# Ranking nanobody variants against a GST N-terminal domain-containing protein

A phenylalanine on a strand, together with a methionine and an isoleucine, marks a hydrophobic patch on the target, a GST N-terminal domain-containing protein from Alphaproteobacteria. Helices and loops complete the site.

Target sequence: MLQLRFASASPYARKVMVIVHETGLSDEVEIVPTNPHQEESLRSQNPLCKVPTLVLEDGESLFDSPVIVEYLLALASNTDLLPLGGPARWSVLRLQALGDGICDAAFGTRMESMRTDAEQSQAYLARQEAAMMAAADWLEGQARQLEPITLGSLAVACGLGYIDFRLPHIEWRTGRPRLAAWYAAIETRPSLVATKPTA

Starting nanobody: EVQLLESGGGLVQPGGSLRLSCAASGFKFSNRDMSWVRQAPGKGPEWVSAIFYINGGTDYADSVKGRFTISRDNSKNTLYLQMNSLRAEDTAVYYCAKDYYRYQNNLGYRGQGTLVTVSS

In silico complex, binder last:
């Protein structure tokens, strides 16, 4: 039994569980709810003290989410979500990197906004919002790459879903009708419905 | 070995209520999504509802939204379906299933079922 150190609000941990759902690995992976700020045992498994962290049966650990996801895809012998080679592989990995980068910008915005007004950097907030909007603009122009269900398109869905969850004032749909229509369709997918973030 | 045992079916008048139960064993119940599926006489299976273990969320077929409530008790390994405002078209054998809502071909494990008959 593989153990996943998991937090229900983490979009990176959500991405891992989306892959577990999509590959039929639910019998192989046990969720271990974890607060990375309070659980000392996590640091012995991941020196950065972050979720997700996958603990293997021999006690070895894998992190972060891109490594964990590739391990799970190999375990399931799945080549549909991430091709083994060729240009299609790089396109899928680039979409994953973009989805994860949206998560990074949204999470950074969330953390900064929780600081006092005197502590907040408006330049940092503006840069993170610009990154999220530029990512959304790029995705609007690349809608063809989102049409197949892949690790990349699922990662983008997790990133946009995290904006909706934590930063609902960020208007990523406005002016981006193809992206909005695509997201409206993919968010009804069972793996994304079953893993919606909660506080 | 996975075992699912449905109970709580019976005869009820239109507008009435029933609560179905499903006792589960042979797998980590708290680590799985669970579904209710029904099969009316002479018809194919119809997905009714699901409950997700990761986020605690639920989903329902349009035909039952607002009338049926799925729930679970992980300490008892038991899935429930509260059925209110029952109608004749709800007459079916009700099955609980380990796994995905909406994908019948992924519902490879289900119980023997419990019959619900809605009739005046």

All structures and binding outcomes here are computed, not measured. Residues are numbered sequentially along each chain, not by an antibody scheme, and "the parent" is the best design so far.

## 1. K28T, K98E, Y103F

Is binding better after K28T, K98E and Y103F? No, it is predicted to be far worse. The parent's Lys28 and Lys98 form salt bridges with target Glu30 and Asp27, and its Tyr103 rests on target Pro190. The variant cannot be placed reliably. Lost charge pairing is a plausible cause, though no mutation is isolated.

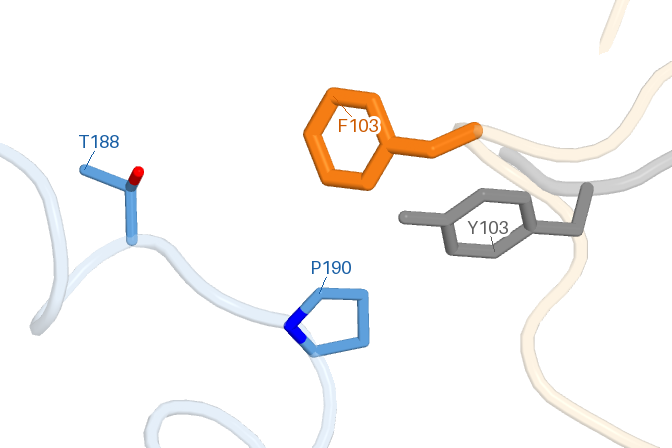
Y103F overlaid on the parent's pose near target Thr188 and Pro190, with the old side chain gray, the new one orange and target residues blue. Dashes in these pictures mark polar contacts in a single prediction; the text goes by what most predictions agree on, which may be fewer bonds.

## 2. N55T

Would the N55T variant outcompete the parent? No, it is predicted to lose badly. Binder Asn55, in CDR2, hydrogen-bonds to the backbone of target Val193, Ala194 and Lys196. Threonine yields no dependable complex, perhaps because its shorter, branched side chain cannot reproduce those bonds.

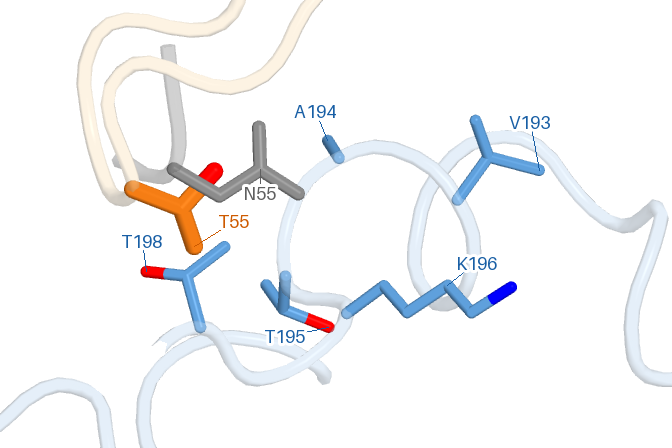
N55T beside target Val193, Ala194 and Lys196.

## 3. K28R, R32N, I54M

Is the K28R, R32N, I54M variant an improvement or a regression? A large regression in computed binding. The parent's Lys28 and Arg32 pair with target Glu30 and Asp27, while its Ile54 sits against target Phe6, Met17 and Ile31. The variant's placement is uncertain, and either lost charge or altered packing could be responsible.

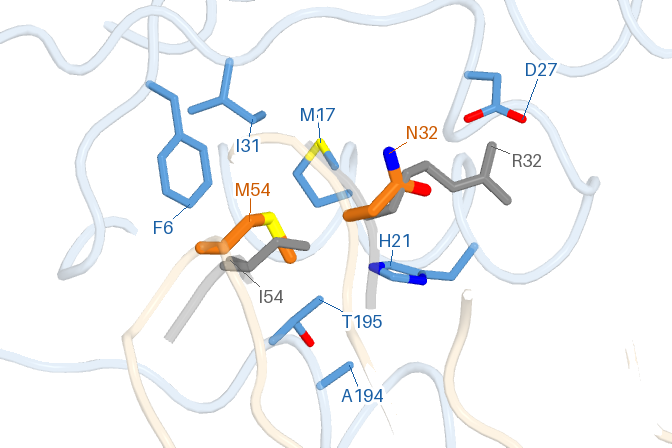
I54M and R32N with target Phe6, Met17, Asp27 and Ile31.

## 4. Y103H

Is Y103H expected to increase affinity? Yes, an increase is expected, and this variant becomes the parent. In the binder's CDR3, Tyr103 lies against target Pro190, whereas histidine finds no lasting partner. Binder Asn55 gains contact with target Thr195, and binder Arg32 loses its packing against target Ser26. These shifts do not clearly explain the gain.

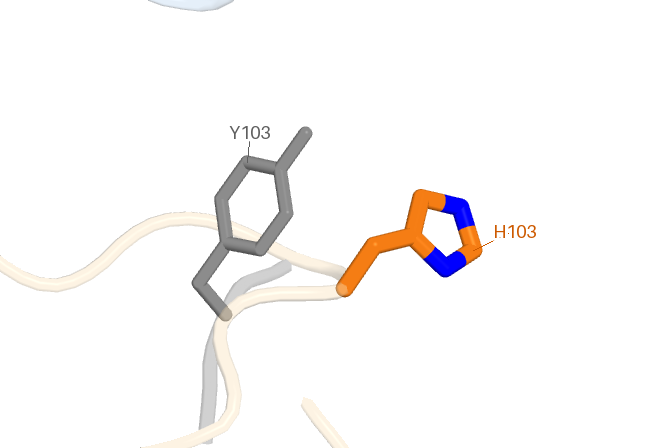
Y103H, with the old binder overlaid on the new pose.

## 5. N31D, F52K, N55P

Suppose N31D, F52K and N55P are introduced: what happens to binding? It is predicted to weaken sharply. The parent's Asn31 and Asn55 bond to target backbone, and its Phe52 covers target Val193 and Ala194. No convincing complex emerges. Aspartate and proline lack the amide donor, and lysine brings charge to a nonpolar surface, so any of them could contribute.

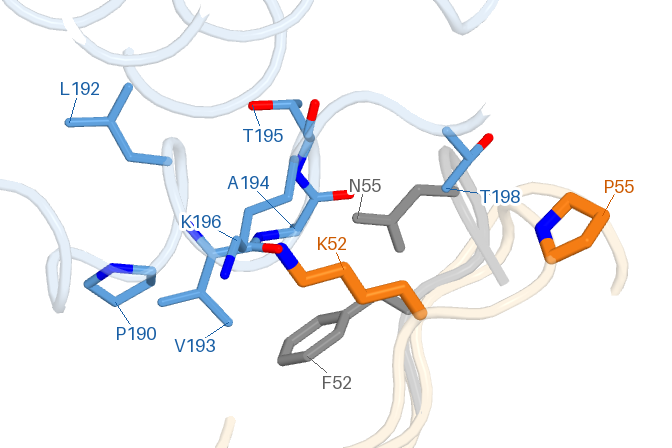
N55P and F52K on the parent's pose, near target Val193, Ala194 and Lys196.

## 6. F52I, I54K, N55Y

Do F52I, I54K and N55Y cost anything in binding? Yes, much of the predicted binding is lost. These CDR2 mutations remove the ring against target Val193 and Ala194, put a charge by the hydrophobic Phe6 patch, and replace a backbone-binding amide. The variant has no trustworthy placement, and the effects cannot be separated.

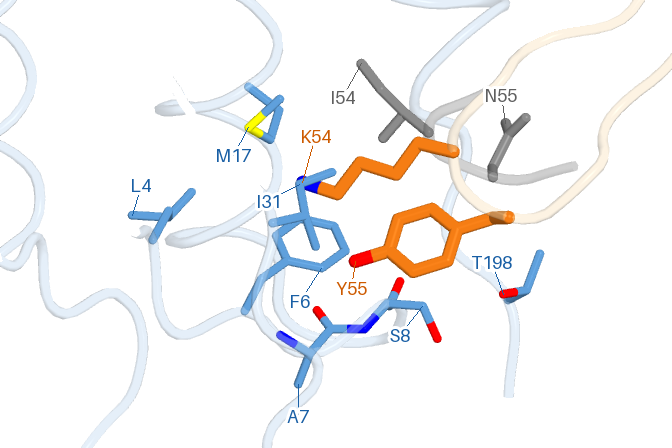
N55Y and I54K on the parent's pose, near target Phe6, Met17, Ile31 and Thr198.

## 7. D33G, N55V, Y101M

Is binding better after D33G, N55V and Y101M? No, the prediction is much worse. The parent's Asp33 only grazes target His21 and Ala194, while its Tyr101 leans on target Pro190 and Val193. Valine cannot make the side-chain hydrogen bonds of binder Asn55, but with no clear arrangement for the variant, all three mutations remain suspects.

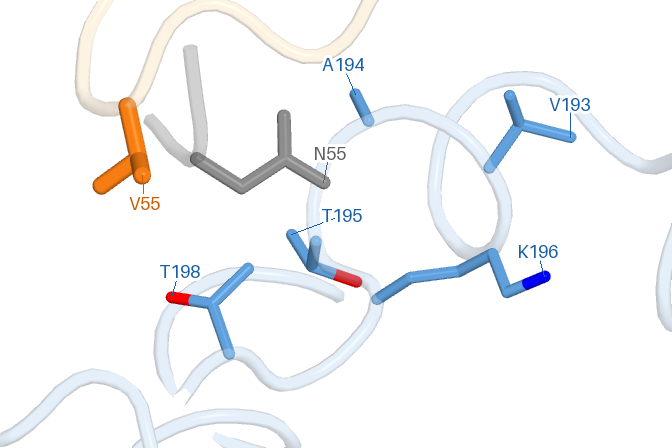
N55V on the parent's pose, beside target Ala194, Thr195 and Lys196.

## 8. N55D

Would the N55D variant outcompete the parent? No, it is expected to fall far behind. Aspartate nearly matches binder Asn55 in shape, yet gives no reliable complex. The backbone of target Val193, Ala194 and Lys196 probably needs a hydrogen-bond donor, which a charged carboxylate cannot supply.

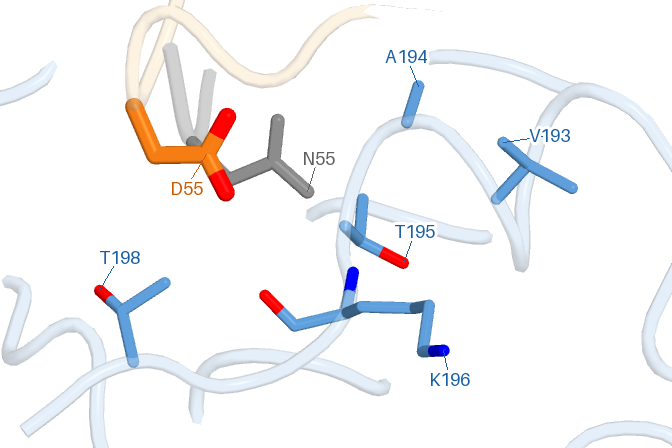
N55D on the parent's pose, beside target Val193, Ala194 and Lys196.

## 9. I54V

Is the I54V variant an improvement or a regression? An improvement in modelled binding, and it is carried forward. Although a carbon smaller, binder Val54 keeps isoleucine's contacts with target Phe6, Met17, Ile31 and Thr195. Binder Lys28, Arg32 and Tyr53 gain packing against target Glu30, Ser26 and Met17, respectively. The smaller side chain may let the loops settle closer.

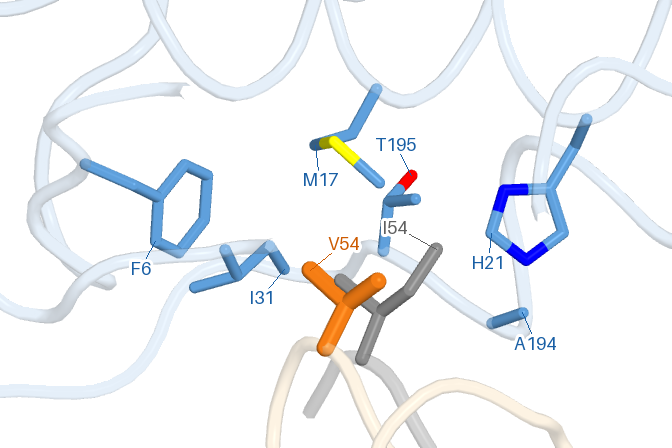
I54V among target Phe6, Met17, Ile31 and Thr195.

## 10. D33S

Is D33S expected to increase affinity? No, a steep decrease is expected. In the current parent, Asp33 of CDR1 hydrogen-bonds to target His21. With serine the binder's position is uncertain, suggesting that a shorter, neutral side chain cannot sustain this link.

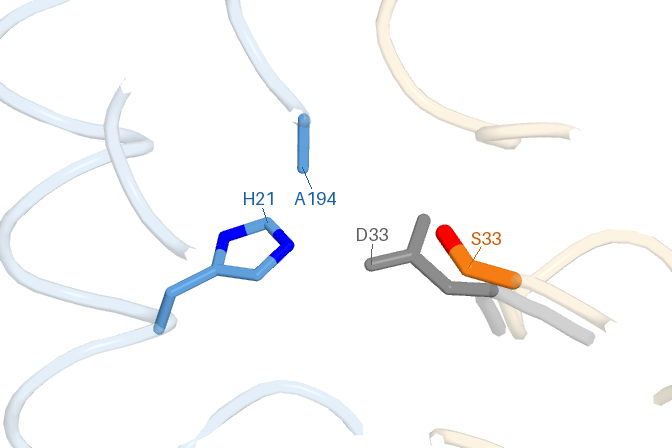
D33S near target His21 and Ala194.

## 11. N31L

Suppose N31L is introduced: what happens to binding? It weakens greatly in the prediction. Binder Asn31, in CDR1, bonds to the backbone of target Ser26, Val29 and Ile31. Leucine is similar in size but has no polar group, which probably explains why no credible complex appears.

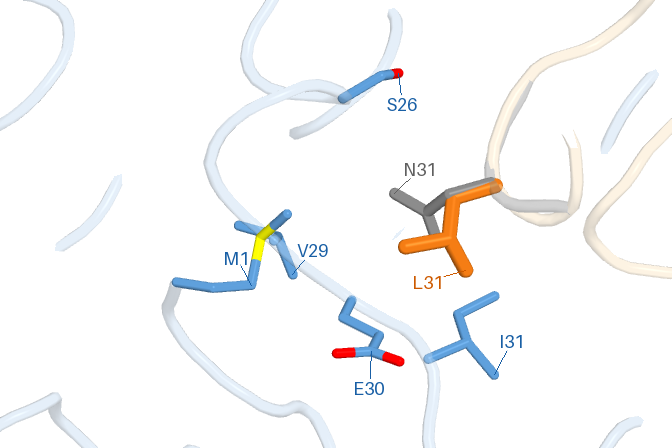
N31L on the parent's pose, near target Ser26, Val29 and Ile31.

## 12. R32Y, F52D, H103D

Do R32Y, F52D and H103D cost anything in binding? Yes, the computed loss is large. The parent's Arg32 pairs with target Asp27, its Phe52 covers target Val193 and Ala194, and its His103 just brushes target Thr188. The variant has no dependable placement. Losing a salt bridge and setting an acid against nonpolar residues may both hurt.

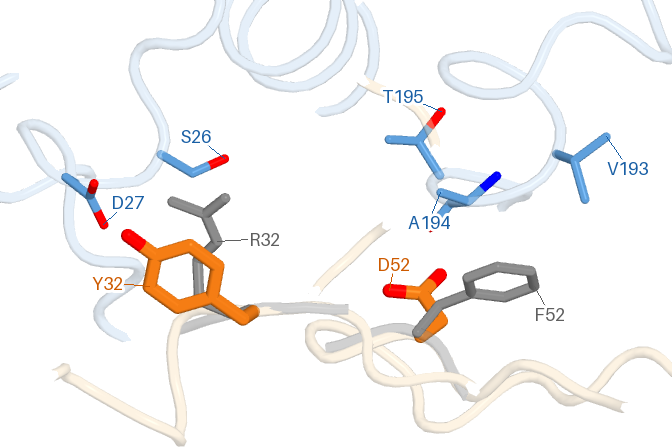
R32Y and F52D on the parent's pose, near target Ser26, Asp27, Val193 and Ala194.

## 13. R32L, N55L, H103N

Is binding better after R32L, N55L and H103N? No, it is modelled as far worse. Leucines can replace neither binder Arg32's salt bridge to target Asp27 nor binder Asn55's bonds to the backbone of target Ala194 and Lys196. These seem likelier causes than the marginal contact at binder position 103, but the complex is too uncertain to tell.

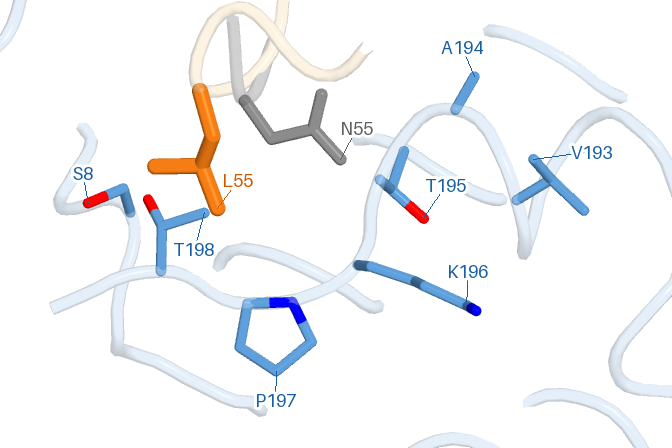
N55L on the parent's pose, beside target Ala194, Thr195 and Lys196.

## 14. N55R

Would the N55R variant outcompete the parent? No, it is predicted to lose by a wide margin. Arginine can donate hydrogen bonds, yet gives no well-defined complex. Binder Asn55's bonds to target Ala194 and Lys196 therefore seem to depend on length and geometry too.

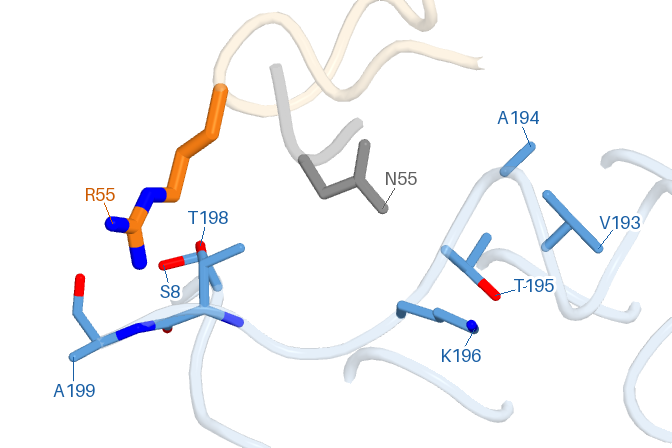
N55R on the parent's pose, near target Ala194, Lys196 and Thr198.

## 15. Y53W

Is the Y53W variant an improvement or a regression? A severe regression in predicted binding. Binder Tyr53, in CDR2, nestles against target Met17, His21 and Ile31. Tryptophan leaves the binder without a reliable position, possibly because its larger ring does not fit there.

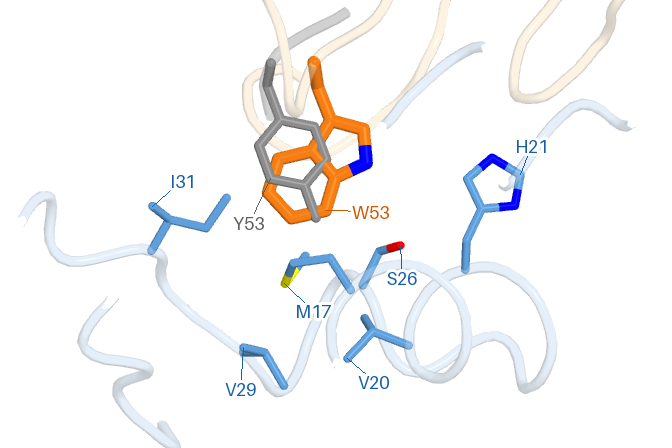
Y53W among target Met17, His21 and Ile31.

## 16. R32K, F52Y, H103G

Are R32K, F52Y and H103G expected to increase affinity? Yes, an increase is expected, and all three are kept. Binder Lys32 retains the salt bridge to target Asp27 and hydrogen-bonds to target Ser26, where arginine packs. Binder Tyr52 still covers target Val193 and Ala194, while Gly103 gives up histidine's faint touch on target Thr188.

Elsewhere, binder Lys28 loses its packing against target Glu30, and binder Asn31 and Asp33 lose hydrogen bonds to target Val29 and His21. The contacts thus do not fully explain the gain, and no single mutation can claim it.

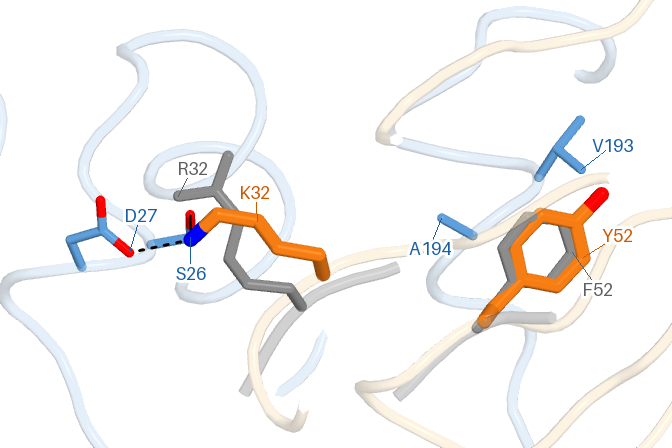
F52Y and R32K with target Ser26, Asp27, Val193 and Ala194.

## What does this target want from a binder?

The best design carries R32K, F52Y, I54V and Y103G relative to the start. Its predicted binding is far better, and its interface is modelled with confidence.

Final sequence: EVQLLESGGGLVQPGGSLRLSCAASGFKFSNKDMSWVRQAPGKGPEWVSAIYYVNGGTDYADSVKGRFTISRDNSKNTLYLQMNSLRAEDTAVYYCAKDYYRGQNNLGYRGQGTLVTVSS

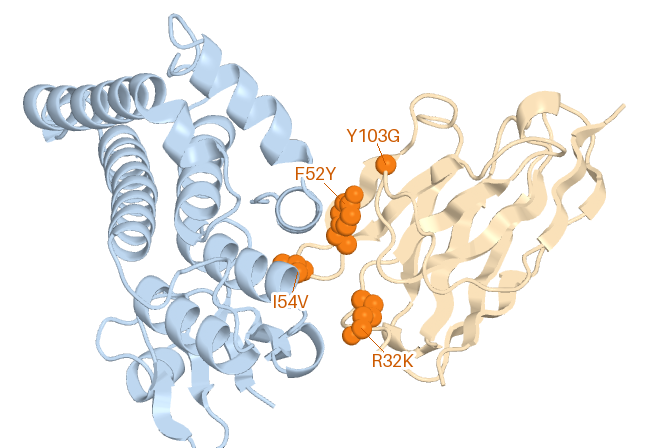
The whole final complex, with the target pale blue, the binder pale orange and side chains that differ from the start as orange spheres.

The predictions favor a binder anchored by CDR2. Valine at 54 suits the target's Phe6 patch better than isoleucine, Tyr53 lies against target Met17 and Ile31, and an aromatic ring at 52 covers target Val193 and Ala194. Binder position 55 calls for asparagine, which bonds to the backbone of target Lys196.

In CDR1, they favor Asn31 for bonding to target backbone, a positive charge at 32 facing target Asp27, and aspartate over serine at 33. In CDR3, Tyr101 engages target His21 and Pro190, while position 103 needs no steady contact.

They argue against replacing either of these asparagines, even with a similar shape, and against tryptophan at 53. Charges at 52 or 54 and neutral residues at 32 also look unfavorable, though that evidence comes only from combined mutations.